# Minibinder replacements against enterobactin synthase component D

The target is enterobactin synthase component D from Oceanimonas.

Target sequence: MFTLTKSHWPCLAGTTLVTSRFHPVALTEADFARQGIPFPPALQQALPKRRAEFMAGRLCAGEALWRLGGQRQIPAMGPARAPCWPPGFTGSISHSDTHAAALVARSQDYDALGLDIEPCLTDEKAAALIPALLTANERARLTSSSSRLGYTVTLVFSLKESLYKALYPLTGRHFYFEDAEVTALGNGRARLRLLTHLNKHWPAGTQVNALYCRHGEQLMTLVAIAADKDKRSVRHKDQNDPHS

Starting binder: MAYGIKLSDLLEKMEKIEKNPEAVIKELEKAVKKMEDKETREEVIVELFFYLVVVKVLAYMAKIDGDEEKAKKLEEALEKAFKVLDEKIEEEEE

Structure prediction before any mutation:
Amino acid sequence: MFTLTKSHWPCLAGTTLVTSRFHPVALTEADFARQGIPFPPALQQALPKRRAEFMAGRLCAGEALWRLGGQRQIPAMGPARAPCWPPGFTGSISHSDTHAAALVARSQDYDALGLDIEPCLTDEKAAALIPALLTANERARLTSSSSRLGYTVTLVFSLKESLYKALYPLTGRHFYFEDAEVTALGNGRARLRLLTHLNKHWPAGTQVNALYCRHGEQLMTLVAIAADKDKRSVRHKDQNDPHS
Amino acid sequence: MAYGIKLSDLLEKMEKIEKNPEAVIKELEKAVKKMEDKETREEVIVELFFYLVVVKVLAYMAKIDGDEEKAKKLEEALEKAFKVLDEKIEEEEE
């Protein structure tokens, strides 16, 4: 059973967030058909948890698109298993073993969204991941007295995942965890800096704002890239602006 | 995996191969070899990132344990993998 909840993310106008709590159950193609969700061939031989995660994520996306645009639409699985958003919309889907979330917006308002949901690591597991996930500067800022190691490492990981999910569709460039650095955290807001050059619009040193919050025992993070309407559409097509 | 890495998948892989570094080096080498084919490159690149994370952690742990031979072997595997990754990504930009 999937329970869908509309949630608010207070600082992100024009978006719709839907979350779901679910348990891994054995789902059949008939279960997908009953929900109006096309069964992708990639799930034919998938473990039960993979089918449940996919259904939960698509139910969230369908509800979010209905609430935002008035019509329930289920994104298909596209290349590299990325969701195919309907024309005029963009979004991001994420899931853990027990939760799924979809964040959607109109593509006129946002160029990209990156969303990530993760359960917090234990301190022991977090410590093991530090060498691969955190930069030297991030490691130097860790203190055992200021925050739980599991929470902090999970947050840094999740912020970098959300950044990747937002920037990869825009740039076509892969980048690794050490190619970005969290430079500020507090009050549900974060700032990241790119440490690598992705392209002329996303050079090294670019700062990107992010949001984070708790959702039960899960941590959620988000990177949202506002649409640049003046540069892409209006200025280029304005016949009265000789400098376009 | 669509794009990006899930913590639960990463931890599961690390637990499975923590005690057998030769196995993880073989999996990394297999993923690198699949990068040679443009048709499979996109499908395998996220898998490659998983193995890079795992090998980095194992190399660091070997250094802490004082096992310099194991650490050096894992670091050499990382270096080779990053070199191929950089070269193949540059090819696709052109």

All structures and binding effects described here are inferred by computation, not observed in experiments.

## p.Lys56Ala

Problem: What happens when Lys56, in the binder's third helix, becomes alanine?

Solution: The mutant is predicted to bind far worse than the parent, meaning the best design so far. Lys56 rests against the target's Ala132 and forms a salt bridge with its Glu178. Alanine has neither the reach nor the charge. No reliable bound arrangement emerges, so their importance is an inference.

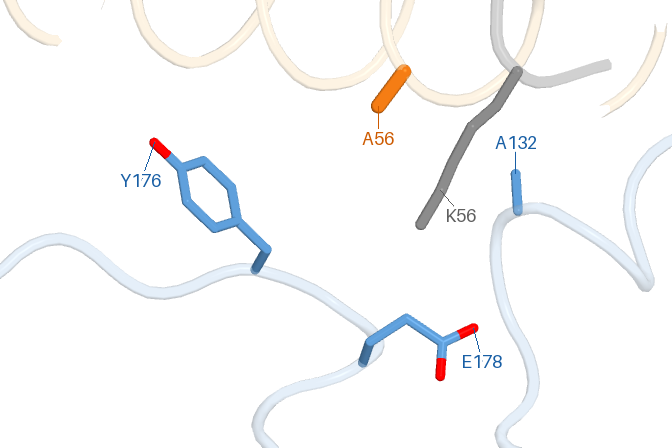
p.Lys56Ala near Ala132, Tyr176 and Glu178, with the old side chain gray, the new one orange and target residues blue. Dashes in these pictures mark polar contacts in a single prediction; the discussion ignores those that don't recur across predictions.

## p.Ile89Glu

Problem: How does glutamate fare at position 89 of the binder's fourth helix?

Solution: It is predicted to bind better, and this mutant becomes the parent. Ile89 only grazes the target's Arg173 and His174, whereas Glu89 lies against Arg173 and forms a salt bridge with it. The charge pairing seems to outweigh polar contacts lost at binder Lys6.

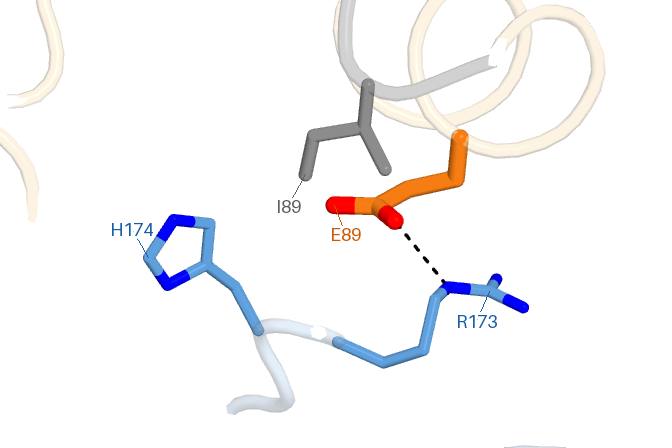
p.Ile89Glu beside the target's Arg173 and His174.

## p.Glu15Arg + p.Glu89Met

Problem: What follows from replacing these glutamates in binder helices 1 and 4?

Solution: Predicted binding is far worse. Glu15 had paired with the target's Lys125, but Arg15 finds no lasting partner. Met89 touches the target's His174 and gives up the Arg173 salt bridge. Either lost pairing could be responsible.

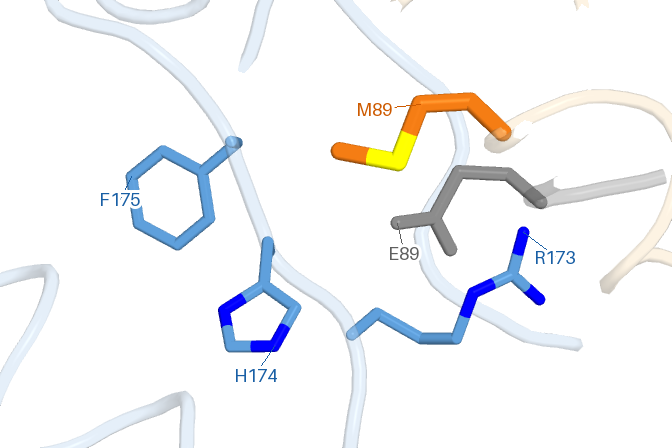
p.Glu89Met with the target's Arg173, His174 and Phe175.

## p.Phe82Lys

Problem: Can lysine stand in for Phe82 in binder helix 4?

Solution: This mutant is predicted to bind worse. Both side chains lie against the target's Tyr176, but lysine gives up the aromatic ring without gaining a salt bridge here. Binder Val53 also loses contact with the target's Ala132.

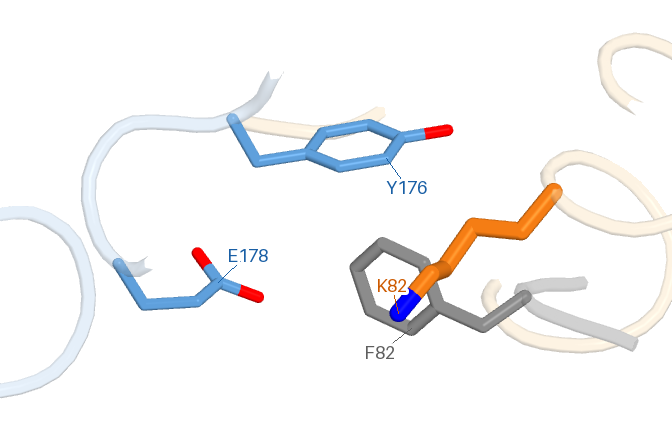
p.Phe82Lys near the target's Tyr176 and Glu178.

## p.Leu85Ile

Problem: Are leucine and isoleucine interchangeable at position 85 of binder helix 4?

Solution: The isoleucine mutant is expected to bind worse. Leu85 leans on the target's Tyr176, while Ile85 keeps no consistent contact. Branching closer to the backbone may put the ring out of reach.

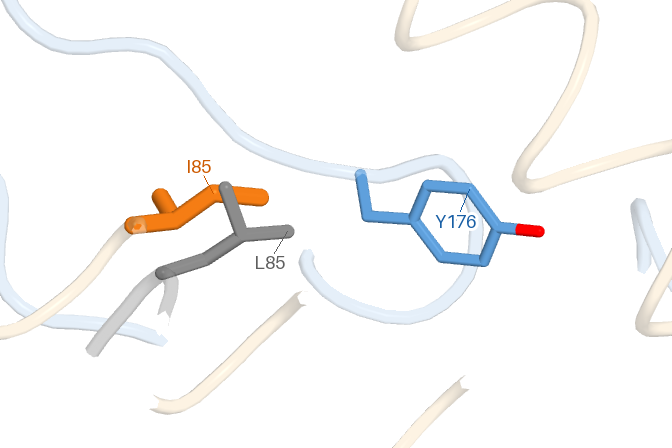
p.Leu85Ile next to the target's Tyr176.

## p.Ala2Ile

Problem: What does a larger hydrophobic residue do at position 2 of the binder's N-terminal loop?

Solution: Binding is predicted to be worse. Ala2 sits against the target's Ala82, while Ile2 meets its Tyr164 instead. The added bulk may shift the loop, though the contacts give no clear cause.

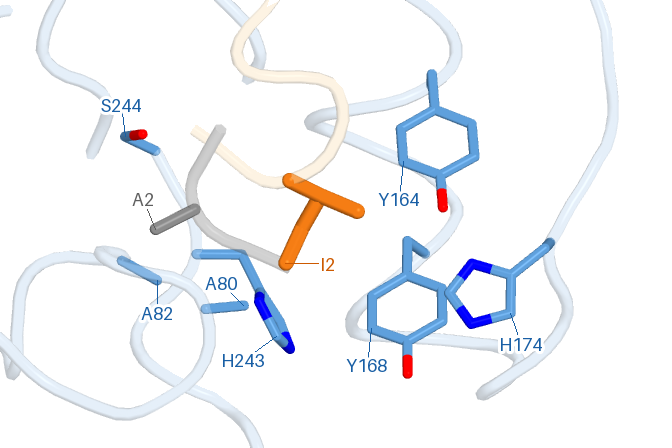
p.Ala2Ile among target residues including Ala82, Tyr164 and Tyr168.

## p.Leu11Ala + p.Phe82Lys

Problem: How does alanine in binder helix 1 combine with lysine at position 82?

Solution: The pair is predicted to bind better and becomes the parent. Leu11 touches the target's Leu121, Lys125 and Leu129, of which Ala11 keeps only Lys125. Lys82 retains the Tyr176 contact and now forms a salt bridge with the target's Glu178. Since p.Phe82Lys alone fares worse, the smaller residue 11 may let the binder settle where that bridge can form. Ala11 is not tested alone.

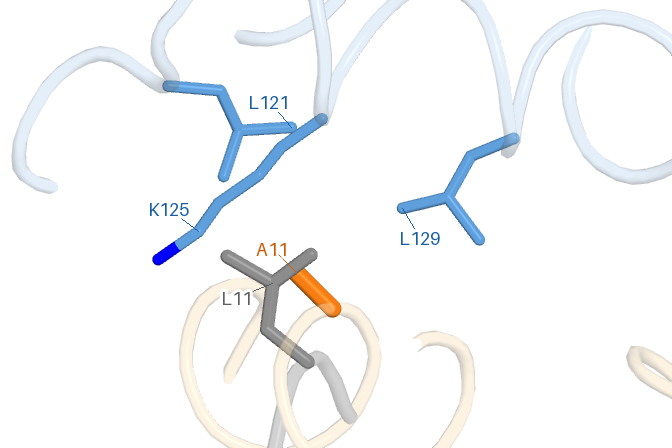
p.Leu11Ala facing the target's Leu121, Lys125 and Leu129.

## p.Tyr3Glu

Problem: What is the effect of glutamate in place of Tyr3 in the binder's N-terminal loop?

Solution: The mutant is predicted to bind far worse. Tyr3 presses against the target's Tyr164, whereas Glu3 merely brushes its Arg81, His95, Glu161 and Lys165. Nearby positive charges apparently cannot make up for the lost ring.

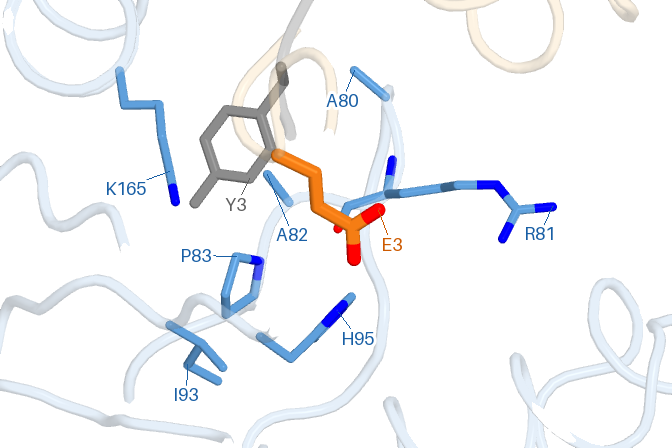
p.Tyr3Glu near target residues including Arg81, His95 and Lys165.

## p.Ile5Gly

Problem: What if Ile5, in the same binder loop, loses its side chain?

Solution: Predicted binding is about the same, and the parent stays. Ile5 contacts the target's Phe157, which glycine scarcely reaches. Isoleucine may contribute little, or a new salt bridge from binder Glu43 to target Arg81 may compensate.

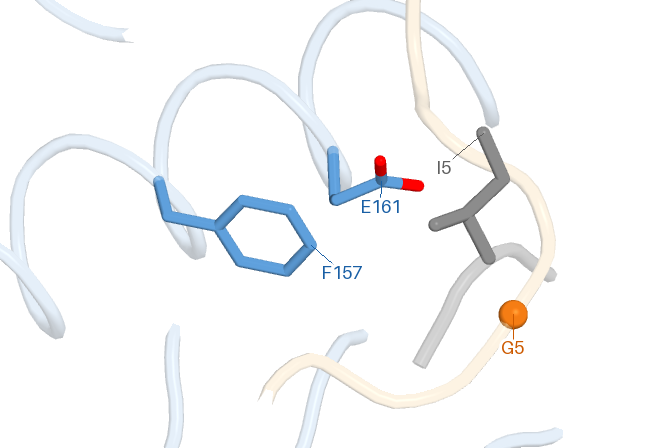
p.Ile5Gly beside the target's Phe157 and Glu161.

## p.Lys82Leu

Problem: How does leucine compare with lysine at position 82 of binder helix 4?

Solution: Leucine is predicted to bind far worse. It loses both the packing against the target's Tyr176 and the salt bridge to its Glu178. In this parent, lysine's long chain and charged tip both appear useful.

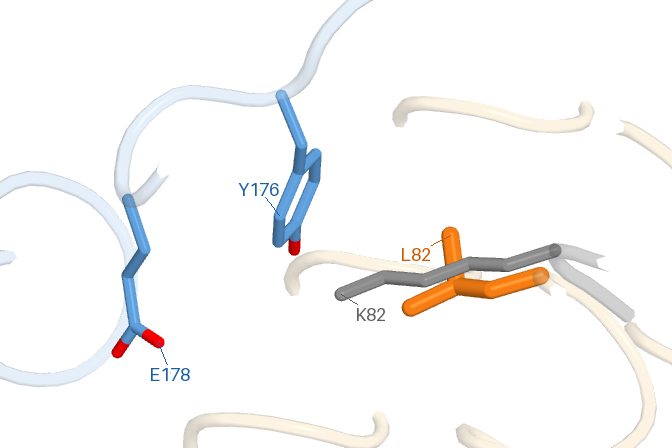
p.Lys82Leu with the target's Tyr176 and Glu178.

## p.Gly4Arg

Problem: What does arginine do at position 4 of the binder's N-terminal loop?

Solution: Expected binding is essentially unchanged, so the parent is kept. Gly4 has no stable partner. Arg4 forms a salt bridge with the target's Glu161, hydrogen-bonds to the backbone of its Lys160 and Phe175, and touches its Tyr164 and Phe177. These contacts do not explain the lack of gain.

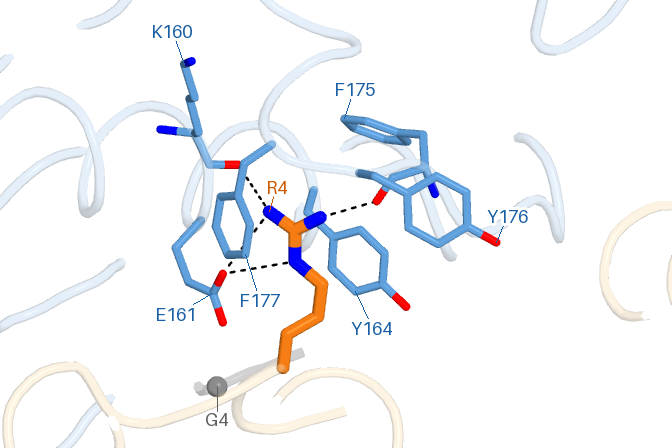
p.Gly4Arg near target residues including Glu161, Tyr164 and Phe177, with the old binder superimposed on the new pose.

## p.Tyr3Glu + p.Val53Leu

Problem: What results when glutamate at position 3 accompanies leucine in binder helix 3?

Solution: The combination is predicted to bind worse. Glu3 again loses the target's Tyr164. Val53 touches the target's Ala132, and Leu53 reaches its Leu133 and Phe177 as well. The setback is smaller than with p.Tyr3Glu alone, so this extra hydrophobic contact may partly compensate.

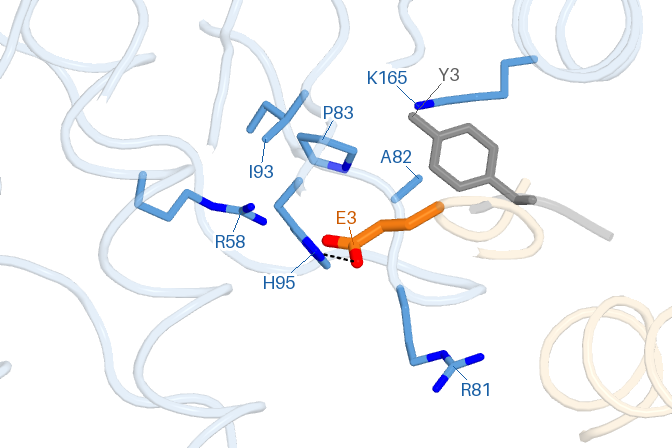
p.Tyr3Glu amid target residues including Arg81, Ala82, His95 and Lys165.

## p.Asp86Leu

Problem: What happens when Asp86 in binder helix 4 becomes leucine?

Solution: The prediction is far worse binding. Asp86 only skims the target's Tyr176, but Leu86 holds no contact, and neighboring binder Leu85 loses the ring too. Aspartate may help position this stretch of helix.

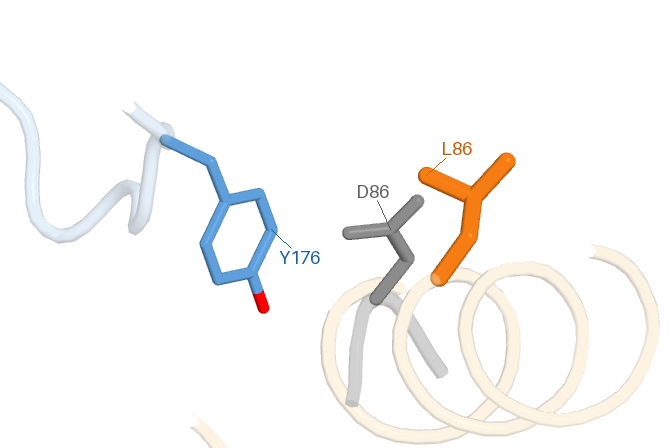
p.Asp86Leu near the target's Tyr176.

## p.Ile5Leu

Problem: Does changing isoleucine to leucine matter at binder loop position 5?

Solution: The mutant is predicted to bind better and becomes the parent. Leu5 keeps isoleucine's contact with the target's Phe157 and adds its Glu161 and Phe177, suggesting a closer fit to this aromatic patch. Elsewhere, binder Tyr3 gains a hydrogen bond to the target's Lys165 backbone, and binder Asp86 gains one to Tyr176.

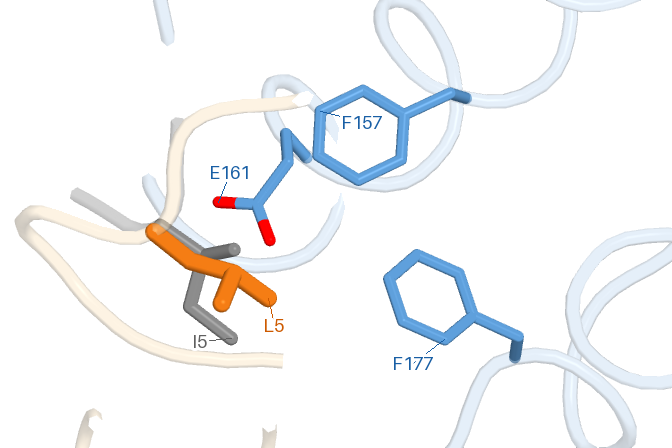
p.Ile5Leu with the target's Phe157, Glu161 and Phe177.

## p.Ala2Lys

Problem: How does lysine fare at position 2 of the binder's N-terminal loop?

Solution: Modelled binding is far worse. Ala2 lightly touches the target's Glu161 and Tyr164. Lys2 settles against Tyr164, but binder Met1 loses its Glu161 contact and its backbone hydrogen bond with target Phe175. Binder Lys6 also approaches the like-charged target Arg50. As with isoleucine, bulk here may displace the loop.

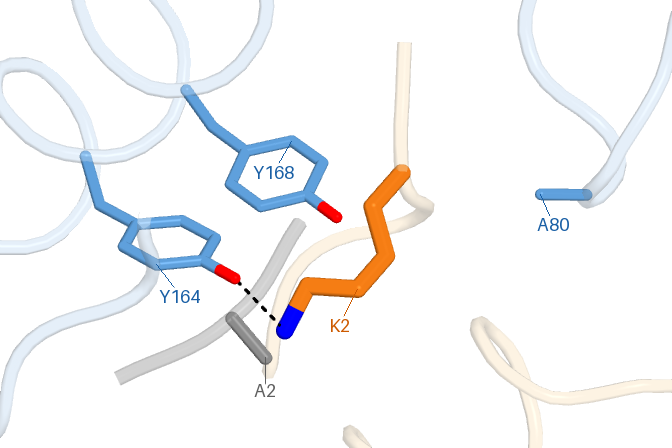
p.Ala2Lys near the target's Ala80, Tyr164 and Tyr168, with the old binder superimposed on the new pose.

## p.Leu5Lys

Problem: What does a positive charge do at binder loop position 5?

Solution: The mutant is predicted to bind worse. Leu5 nestles against the target's Phe157, Glu161 and Phe177, while Lys5 only grazes its Glu118, Phe157 and Glu161, forming no salt bridge. Binder Met1 loses contacts too. Nonpolar fit seems more useful here than charge.

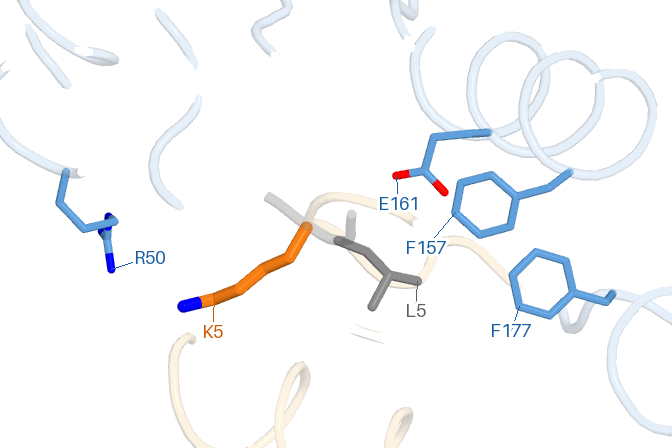
p.Leu5Lys near the target's Arg50, Phe157, Glu161 and Phe177.

## p.Ala11Val + p.Glu42Met

Problem: What comes of these replacements in binder helices 1 and 3?

Solution: Predicted binding stays about level, and the parent is retained. Val11, like Ala11, touches the target's Leu121 and Lys125. Glu42 contacts the target's Pro79 and hydrogen-bonds to its Ala80 backbone, whereas Met42 lies against its Ala80, Arg81 and His174. The replacements may each be neutral or may offset one another.

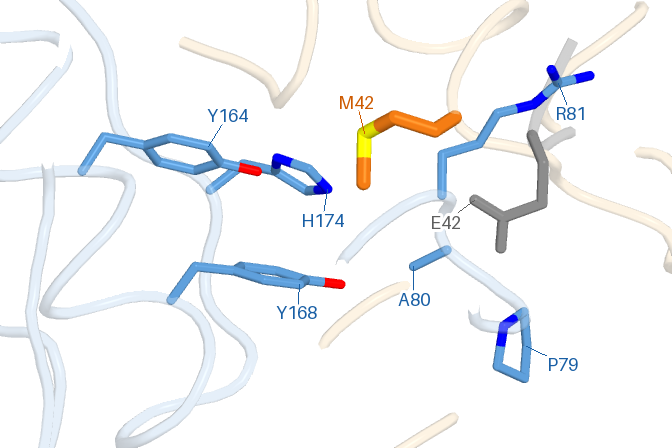
p.Glu42Met among target residues including Pro79, Ala80, Arg81 and His174.

## The final design

The best design carries p.Ile5Leu + p.Leu11Ala + p.Phe82Lys + p.Ile89Glu. It is predicted to bind far better than the starting binder, with a confidently modelled interface.

Final binder: MAYGLKLSDLAEKMEKIEKNPEAVIKELEKAVKKMEDKETREEVIVELFFYLVVVKVLAYMAKIDGDEEKAKKLEEALEKAKKVLDEKEEEEEE

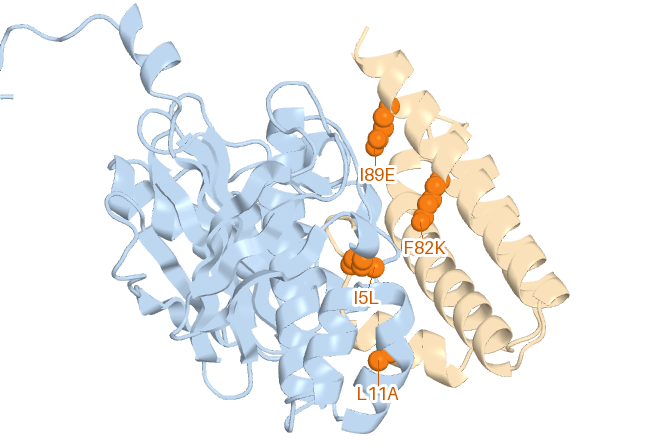
The final complex, with the target pale blue, the binder pale orange and side chains that differ from the start as orange spheres.

## What this target wants

The predictions favor matched charges along the target's loop from Arg173 to Tyr176 and the adjoining Glu178. Binder Glu89 pairs with Arg173, joined by Glu90 and Glu93. Binder Lys56 and Lys82 pair with Glu178, although Lys82 is favored only alongside the Ala11 replacement. The target's Tyr176 takes packing from binder Phe49, Leu52, Lys82 and Leu85, plus a hydrogen bond from Asp86.

In the binder's N-terminal loop, the predictions favor a small residue at position 2, tyrosine at 3 against the target's Tyr164, and leucine at 5 against its Phe157 and Phe177.

They disfavor bulk at binder position 2, glutamate at 3, lysine at 5, alanine at 56, isoleucine at 85, leucine at 82 or 86, and giving up Glu15 and Glu89 together. Extra contacts alone, as Arg4 shows, need not improve predicted binding.